# Fitting a helical minibinder to a charged phosphatase surface

Lysines and arginines crowd this site, alongside polar groups and small patches of exposed valine. Water already solvates most of that surface well, so a binder must compensate for the water it displaces. The target is a tyrosine specific protein phosphatases domain-containing protein from Cytophagales, and the binder has 83 residues and three helices.

Target sequence: MALNYNFIQILDAGKLALSQRPKVKEIKDLVSADCDRVVTILSVKDRPQNIGVEAEACGMQWHWLKVANAGKITDQEHLLFKSMVHTIYDAILDNQSVLVHCSAGLHRTGMFAYALLRQANLDREEALEIIKQMRPATQEALEEKYLSLAEGLY

Starting binder: QPLSVADYYYDLFLRDFVRQVGRRRRQQRAGGAGAAAALDELFDEFDQVHDEVEALAADADDDDDEVQRQIARIFAQFFQRLQ

Modelled complex:
């Protein structure tokens, strides 16, 4: 089954796409899509290092945001999440294309995308419409509690 | 914090992954017939191992020793098959 993603241009600059966890055999295809960075929002026990090794071997930059549970973000994870949102926002302003994923690509990935778009001064309606364009399932999964949490992550 | 036995064998599995992919890519650059198919087969095998481990881990606590030993065996068997 092929990884499904849609890169959407942000602020007339770089692009953002959302997906589920890729298989290692799918990572080379991101190079063909001009992806520059992969953000993996998974815990240590998910052993995502195979993603990072292959992404970097293909010439992309890999970021590991160690967050296990979208509904229970610790103070340490909160700081890491904010820092990553700002880092990726800056990369997009530098015309880079970034794929963001977690396991199913729903809650952690959706919260990340929402926080980033809010950092970009898009309001809630505008941010959710862009997320829907990237991946409708992710937009549908963003219940009020996740949106409220994400308002503190930028 | 000390590595679990599963984490130890995951490190071996990951090192082997890097080595095997590098070998296949060098063969592909040298024009070897079938090198692209061999790389795809290697990726399929690595992904199958991760899927199998993920399925075991989904039903277990982190400190379930039997599950951790099963996970370690899966990684170790893959490592041994390639050497």
């Amino acid at each position: 089954m092929a990884l499904n993603y849609n890169f959407i241009q942000i602020l007339d600059a770089g692009k953002l796409a959302l997906s589920q966890r890729p298989k290692v055999k799918e990572i080379k295809d991101l190079v063909s899509a001009d992806c520059d960075r992969v953000v993996t929002i998974l815990s240590v026990k998910d052993r995502p290092q195979n993603i990072g090794v292959e992404a970097e071997a293909c010439g992309m930059q890999w970021h590991w945001l160690k967050v296990a549970n979208a509904g229970k973000i610790t103070d340490q994870e909160h700081l890491l999440f904010k820092s990553m949102v700002h880092t990726i926002y800056d990369a997009i302003l530098d015309n880079q294309s970034v794929l963001v994923h977690c396991s199913a690509g729903l809650h952690r990935t959706g919260m990340f995308a929402y926080a980033l778009l809010r950092q970009a001064n898009l309001d809630r309606e505008e941010a959710l419409e862009i997320i829907k364009q990237m991946r409708p399932a992710t937009q549908e999964a963003l219940e009020e509690k996740y949106l409220s949490l994400a308002e503190g992550l930028y | 914090q000390p590595l679990s036995v599963a984490d130890y064998y995951y490190d071996l599995f990951l090192r082997d992954f890097v080595r095997q992919v590098g070998r296949r890519r060098r063969q592909q650059r040298a024009g070897g017939a079938g090198a692209a198919a061999a790389l795809d087969e290697l990726f399929d095998e690595f992904d199958q191992v991760h899927d199998e481990v993920e399925a075991l881990a989904a039903d277990a606590d982190d400190d379930d020793d039997e599950v951790q030993r099963q996970i370690a065996r899966i990684f170790a068997q893959f490592f041994q098959r390639l050497q």

All structures and outcomes here are a model's predictions, untested by experiment. Each variant is made from, and compared with, the best design so far, called the baseline. Residues belong to the binder unless marked as the target's.

## 1. Phe43 to Leu, Asp51 to Gly

On helix 2, Phe43 rests against target Val24, Lys25 and Glu54, while Asp51 forms a salt bridge with target Lys23. Together the swaps are predicted to be very helpful, and this variant becomes the baseline.

Leu43 still meets target Val24 and Lys25, while Gly51 has no lasting contact. Elsewhere, His50 gains a hydrogen bond to the backbone of target Arg47, and binder Glu54 pairs with target Arg21. Smaller side chains may let helix 2 settle better, though neither swap can be credited alone.

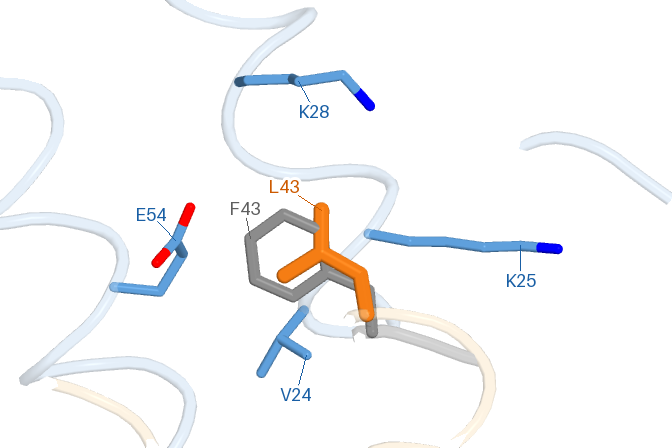
Phe43 to Leu, with the old side chain gray, the new one orange, and target Val24, Lys25, Lys28 and Glu54 blue. These views use one predicted model apiece and draw its polar contacts as dashes; a bond that most other predictions lack is treated as absent in the text.

## 2. Ser4 to Thr, Leu82 to Gln

Neither Ser4, in the opening loop, nor Leu82, on helix 3, steadily touches the target. By the model, the variant is more likely to bind, so both swaps are kept. Thr4 grazes target Arg47 and Gln82 makes no lasting contact, which hardly explains the gain.

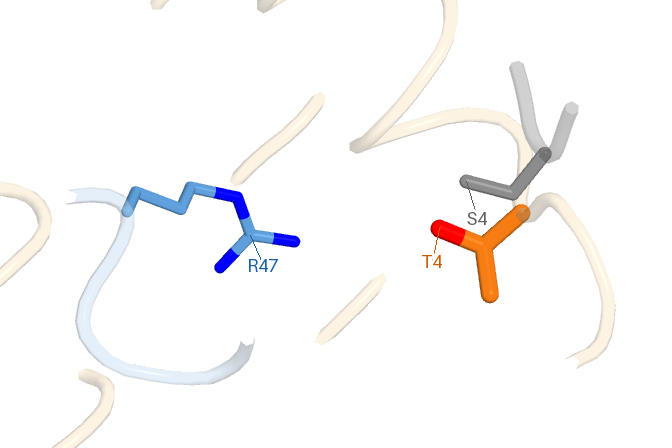
Ser4 to Thr beside target Arg47.

## 3. Ala33 to Pro, His50 to Met

Ala33 is a loop residue without a steady partner. His50 lies against target Arg47 and Asn50 and hydrogen-bonds to that arginine's backbone. The pair is predicted to be harmless but no improvement, so the baseline stays.

Met50 only brushes target Arg21, Arg47 and Asn50. New contacts may compensate: Tyr10 bonds to the backbone of target Gln49, and binder Glu54 packs against target Arg21.

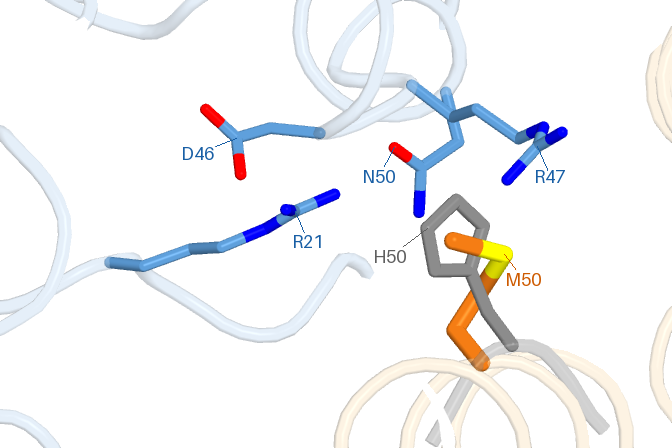
His50 to Met among target Arg21, Asp46, Arg47 and Asn50.

## 4. Tyr10 to Phe, His50 to Met

Tyr10, on helix 1, lies against target Arg47 and Gln49 and hydrogen-bonds to the target backbone at Arg47 and Asn50, the residues His50 also touches. This combination is predicted to be harmful and is dropped.

Phe10 keeps the packing without the hydrogen bonds, and Met50 again makes only glancing contact. Since Met50 is tolerated in variant 3, suspicion falls on the missing hydroxyl.

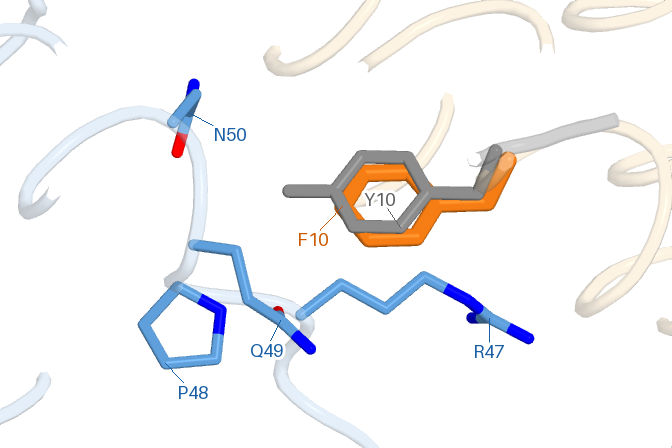
Tyr10 to Phe beside target Arg47, Pro48, Gln49 and Asn50.

## 5. Leu3 to Asp, Phe46 to Tyr

Leu3, in the opening loop, and Phe46, on helix 2, have no steady target partners. The model makes this variant far less likely to bind, and the baseline stands. Neither new residue engages the target, but Phe75 loses its contact with target Arg47, perhaps through altered packing within the binder.

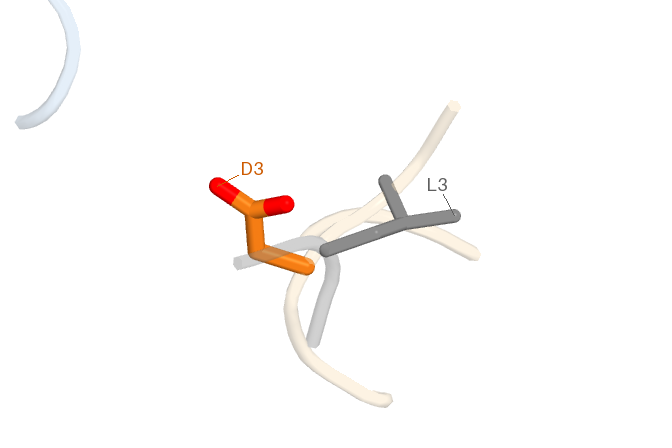
Leu3 to Asp, with no target residue near enough to draw.

## 6. Phe79 to Leu

Phe79 sits on helix 3 with no lasting target contact. The swap is predicted to be helpful and joins the baseline. Leu79 has no steady partner either, so contacts do not explain the gain. It may simply fit better among the binder's helices.

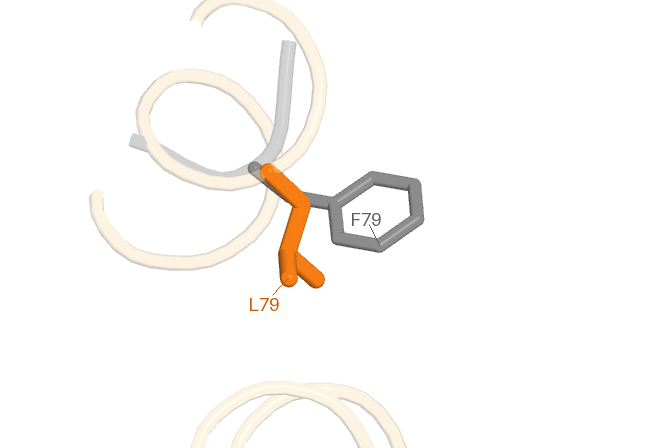
Phe79 to Leu, with no target residue in drawing range.

## 7. Leu43 to Ile, Glu54 to Ser

In the current baseline, Leu43 leans on target Lys25 and binder Glu54 pairs with target Arg21. Binding is far less likely, by the model, and neither swap is kept.

Ile43 reaches target Val24 and Lys25, but Ser54 loses the salt bridge, and Phe17 parts from target Glu54. The lost charge is a plausible cause, though isoleucine's branching also suits helices less well.

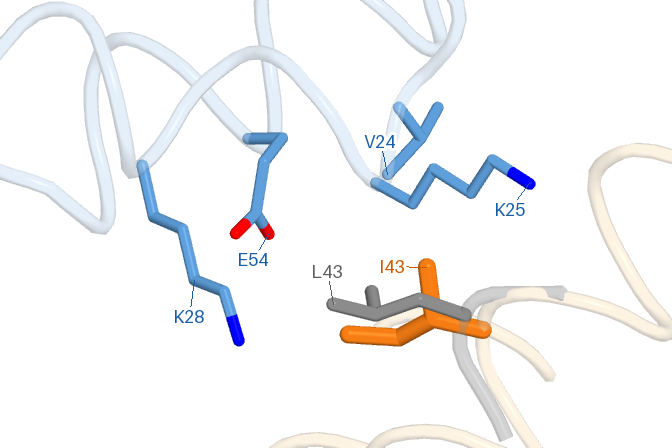
Leu43 to Ile near target Val24, Lys25, Lys28 and Glu54.

## 8. Leu14 to Glu, Ile71 to Asp

Leu14, on helix 1, covers target Gln49 and Asn50, while Ile71, on helix 3, grazes target Arg47. The swaps are predicted to be very harmful and are discarded.

The binder shifts. Glu14 hydrogen-bonds to target Gln49 and Asp63 pairs with target Lys45, but Tyr10 loses its bond to target Asn50, and Phe17 leaves target Val24 and Glu54. Charges at these formerly hydrophobic positions probably cost more than the new bonds repay.

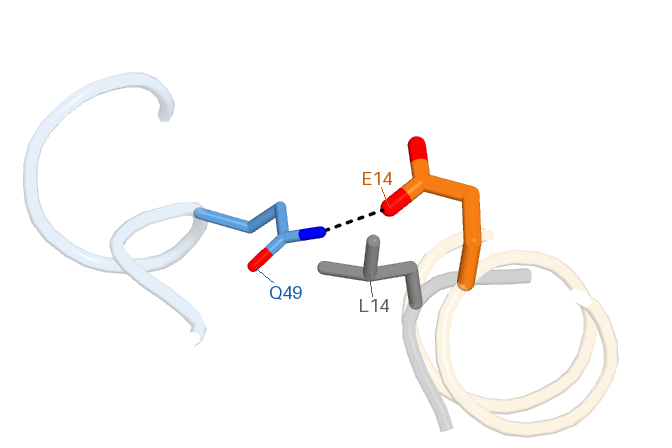
Leu14 to Glu beside target Gln49, with the old binder overlaid on the new pose.

## 9. Val18 to Asp, Arg25 to Lys

On helix 1, Val18 meets target Val53, and Arg25 forms a salt bridge with target Glu54. By the model, this variant is much less likely to bind, so it is set aside.

Asp18 now presses a charge against that valine, while Lys25 loses the bridge and merely skims target Ala57 and Cys58. Either change could be responsible.

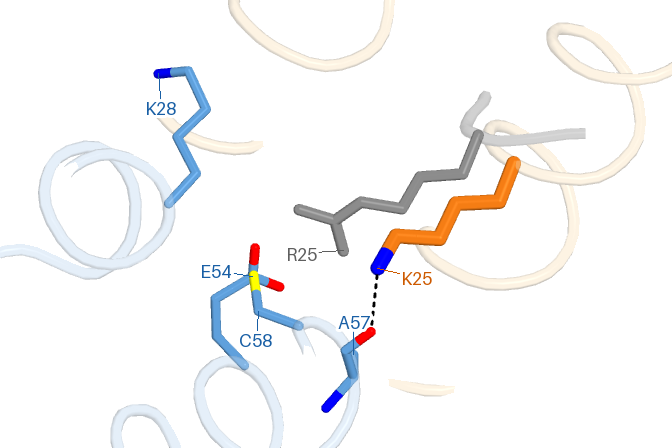
Arg25 to Lys near target Lys28, Glu54, Ala57 and Cys58.

## 10. Tyr10 to Trp, Asp40 to Gln

Tyr10 bonds to the target backbone at Arg47 and Asn50, and Asp40, on helix 2, pairs with target Lys28. The pair is predicted to be very harmful, leaving the baseline unchanged. The model cannot place this binder reliably, so its contacts are unknown. Tryptophan's bulk, the missing hydroxyl or the lost charge could each matter.

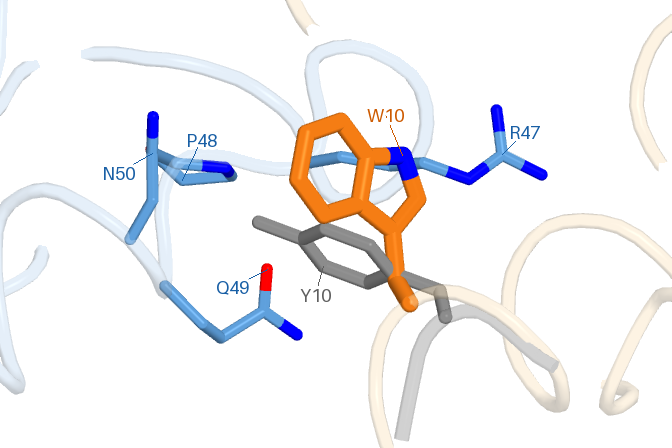
Tyr10 to Trp, overlaid on the baseline pose, near target Arg47, Gln49 and Asn50.

## 11. Asp47 to Gln, Phe75 to Gln

Asp47, on helix 2, nestles against target Lys23 and Val24 and hydrogen-bonds to the target backbone at Val24 and Lys25. Phe75, on helix 3, brushes target Arg47. The modelled variant is far less likely to bind and is dropped.

No dependable pose emerges. Aspartate probably caps the exposed backbone amides at the start of a target helix, a job less suited to longer, neutral glutamine. Losing Phe75 may also contribute.

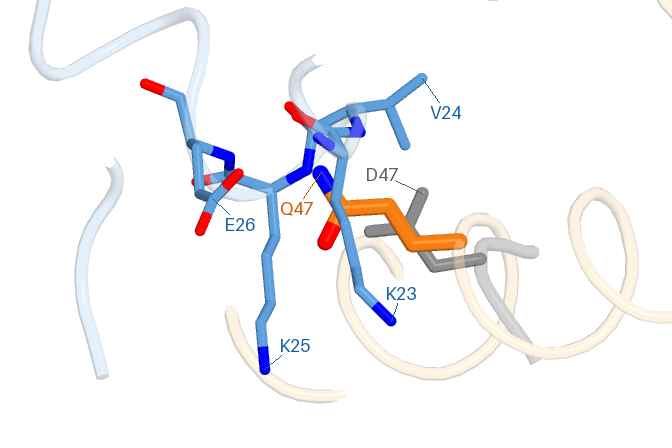
Asp47 to Gln, overlaid on the baseline pose, near target Lys23, Val24 and Lys25.

## 12. Asp47 to Arg, His50 to Tyr

Asp47 holds the target backbone at Val24 and Lys25, and His50 holds it at target Arg47. These swaps are predicted to be strongly harmful and are not kept.

The binder docks differently, with its new Arg47 pairing with target Glu54, while Tyr50 retains the backbone bond. Reversing the charge beside the target's lysines plausibly unseats the earlier arrangement.

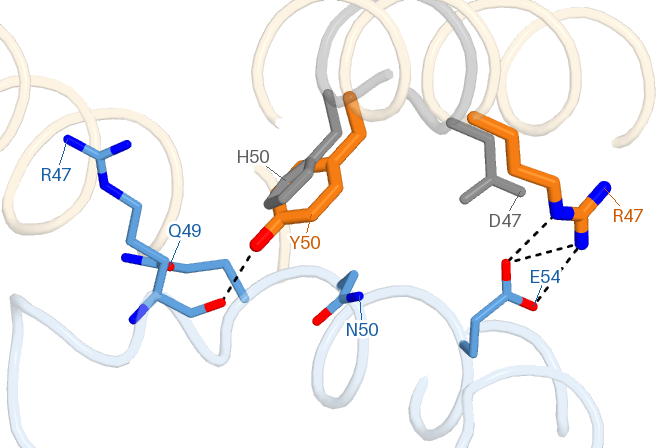
His50 to Tyr and Asp47 to Arg near target Arg47, Gln49, Asn50 and Glu54, with the old binder overlaid on the new pose.

## 13. Tyr10 to Phe

Tyr10 offers a ring to target Arg47 and Gln49 and hydrogen bonds to the nearby backbone. On its own, this swap makes binding less likely, by the model, and tyrosine stays. Phe10 preserves the packing but loses the bonds. Although Leu14 gains contact with target Val53, that apparently cannot replace the hydroxyl.

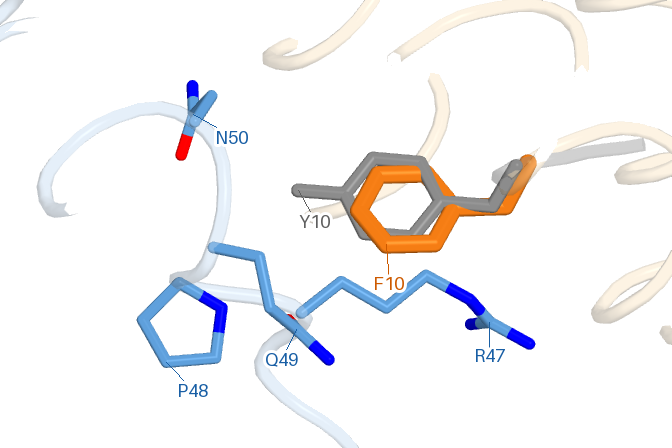
Tyr10 to Phe against target Arg47, Pro48, Gln49 and Asn50.

## 14. Glu54 to Phe, Asp65 to Glu

Binder Glu54 pairs with target Arg21, while Asp65, on helix 3, has no steady partner. The combination is predicted to be very harmful and is discarded.

Phe54 only grazes target Asp46 and Ser103, and Glu65 stays unengaged. As in variant 7, losing the salt bridge is a likely cause.

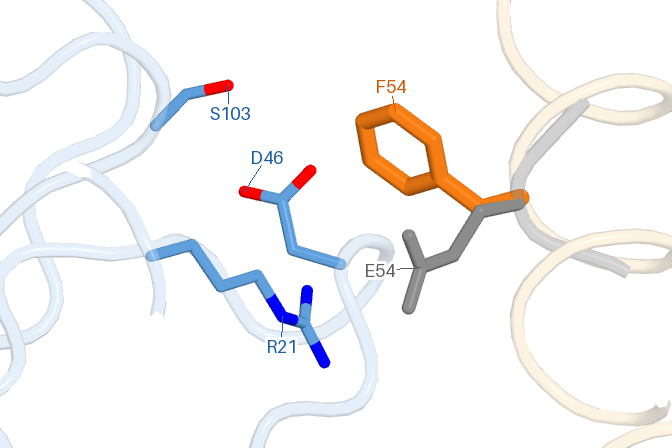
Glu54 to Phe near target Arg21, Asp46 and Ser103.

## 15. Asp7 to Gly, Ile71 to Leu

Asp7, on helix 1, forms a salt bridge with target Arg47, which Ile71 lightly touches. The model finds binding far less likely, so the baseline holds. The binder's placement is uncertain. Glycine removes the charge and may loosen the helix, making it a stronger suspect than the conservative leucine.

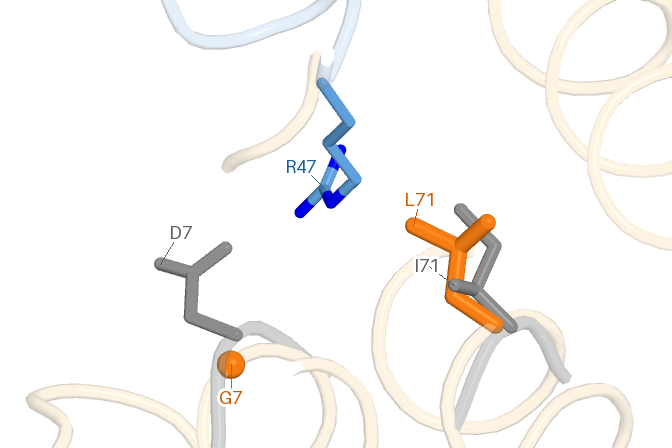
Ile71 to Leu and Asp7 to Gly around target Arg47.

## 16. Leu14 to Val, Asp47 to Asn

Leu14 lies across target Gln49 and Asn50, and Asp47 bonds to the target backbone at Val24 and Lys25. Predicted to be very harmful, the swaps are dropped.

There is no trustworthy pose to inspect. Asparagine keeps aspartate's size, hinting that charge matters here, but the shorter valine could also be responsible.

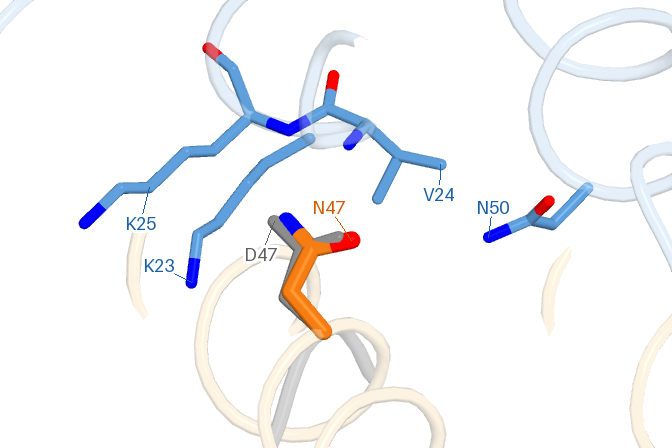
Asp47 to Asn, overlaid on the baseline pose, near target Lys23, Val24, Lys25 and Asn50.

## 17. Phe46 to Tyr

Phe46 has no lasting contact with the target. Alone, the swap is predicted to be harmless, with no gain to displace the baseline. Tyr46 likewise stays unengaged, while Tyr10 adds a backbone bond to target Gln49. This suggests that variant 5 suffers from Leu3 to Asp, alone or in combination.

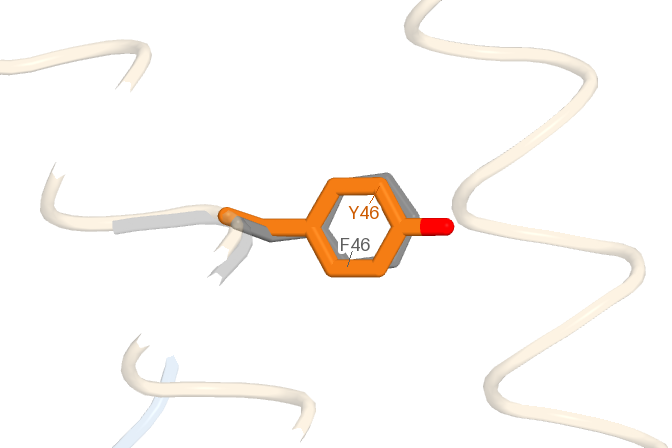
Phe46 to Tyr, with no target residue close enough to show.

## 18. Tyr10 to Arg, Asp40 to Gln

Tyr10 rests on target Arg47 and Gln49 while bonding to the backbone, and Asp40 pairs with target Lys28. This variant is much less likely to bind, by the model, and is not kept.

Its position cannot be assigned with confidence. Arg10 may repel target Arg47, but Gln40, shared with variant 10, remains a suspect too.

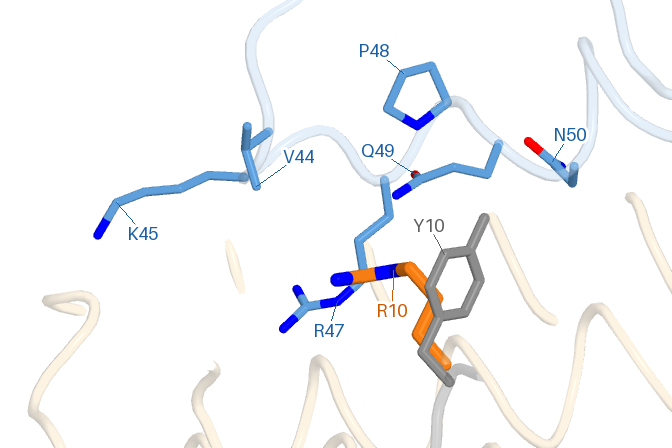
Tyr10 to Arg, overlaid on the baseline pose, near target Lys45, Arg47, Gln49 and Asn50.

## The resulting design and the target's preferences

The best design is variant 6, which carries Ser4 to Thr, Phe43 to Leu, Asp51 to Gly, Phe79 to Leu and Leu82 to Gln. By the model, it is far more likely to bind than the starting binder, and its interface is confidently predicted.

Final binder: QPLTVADYYYDLFLRDFVRQVGRRRRQQRAGGAGAAAALDELLDEFDQVHGEVEALAADADDDDDEVQRQIARIFAQFLQRQQ

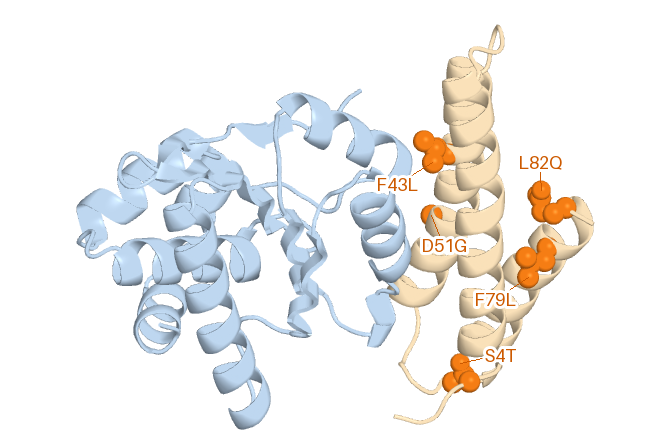
The final complex, with the target pale blue, the binder pale orange and the changed side chains as orange spheres.

The predictions favor acidic side chains facing the target's positive ones: Asp7, Asp40, Asp44, Glu54 and Asp62 meet target Arg47, Lys28, Lys25, Arg21 and Lys45, respectively, while binder Arg25 answers target Glu54. They also favor hydrogen bonds to the target backbone from Tyr10 and Asp47, though only tyrosine's contribution is isolated. His50 appears more replaceable.

Hydrophobic Leu14, Phe17, Val18 and Leu43 supply the packing. The model also prefers the smaller Leu43 and Gly51 as a pair, and leucine at position 79, outside the direct contacts. The predictions argue against removing Tyr10's hydroxyl and, on the evidence of paired swaps, against charging hydrophobic positions 3, 14, 18 and 71 or giving up the acids at 7, 40, 47 and 54.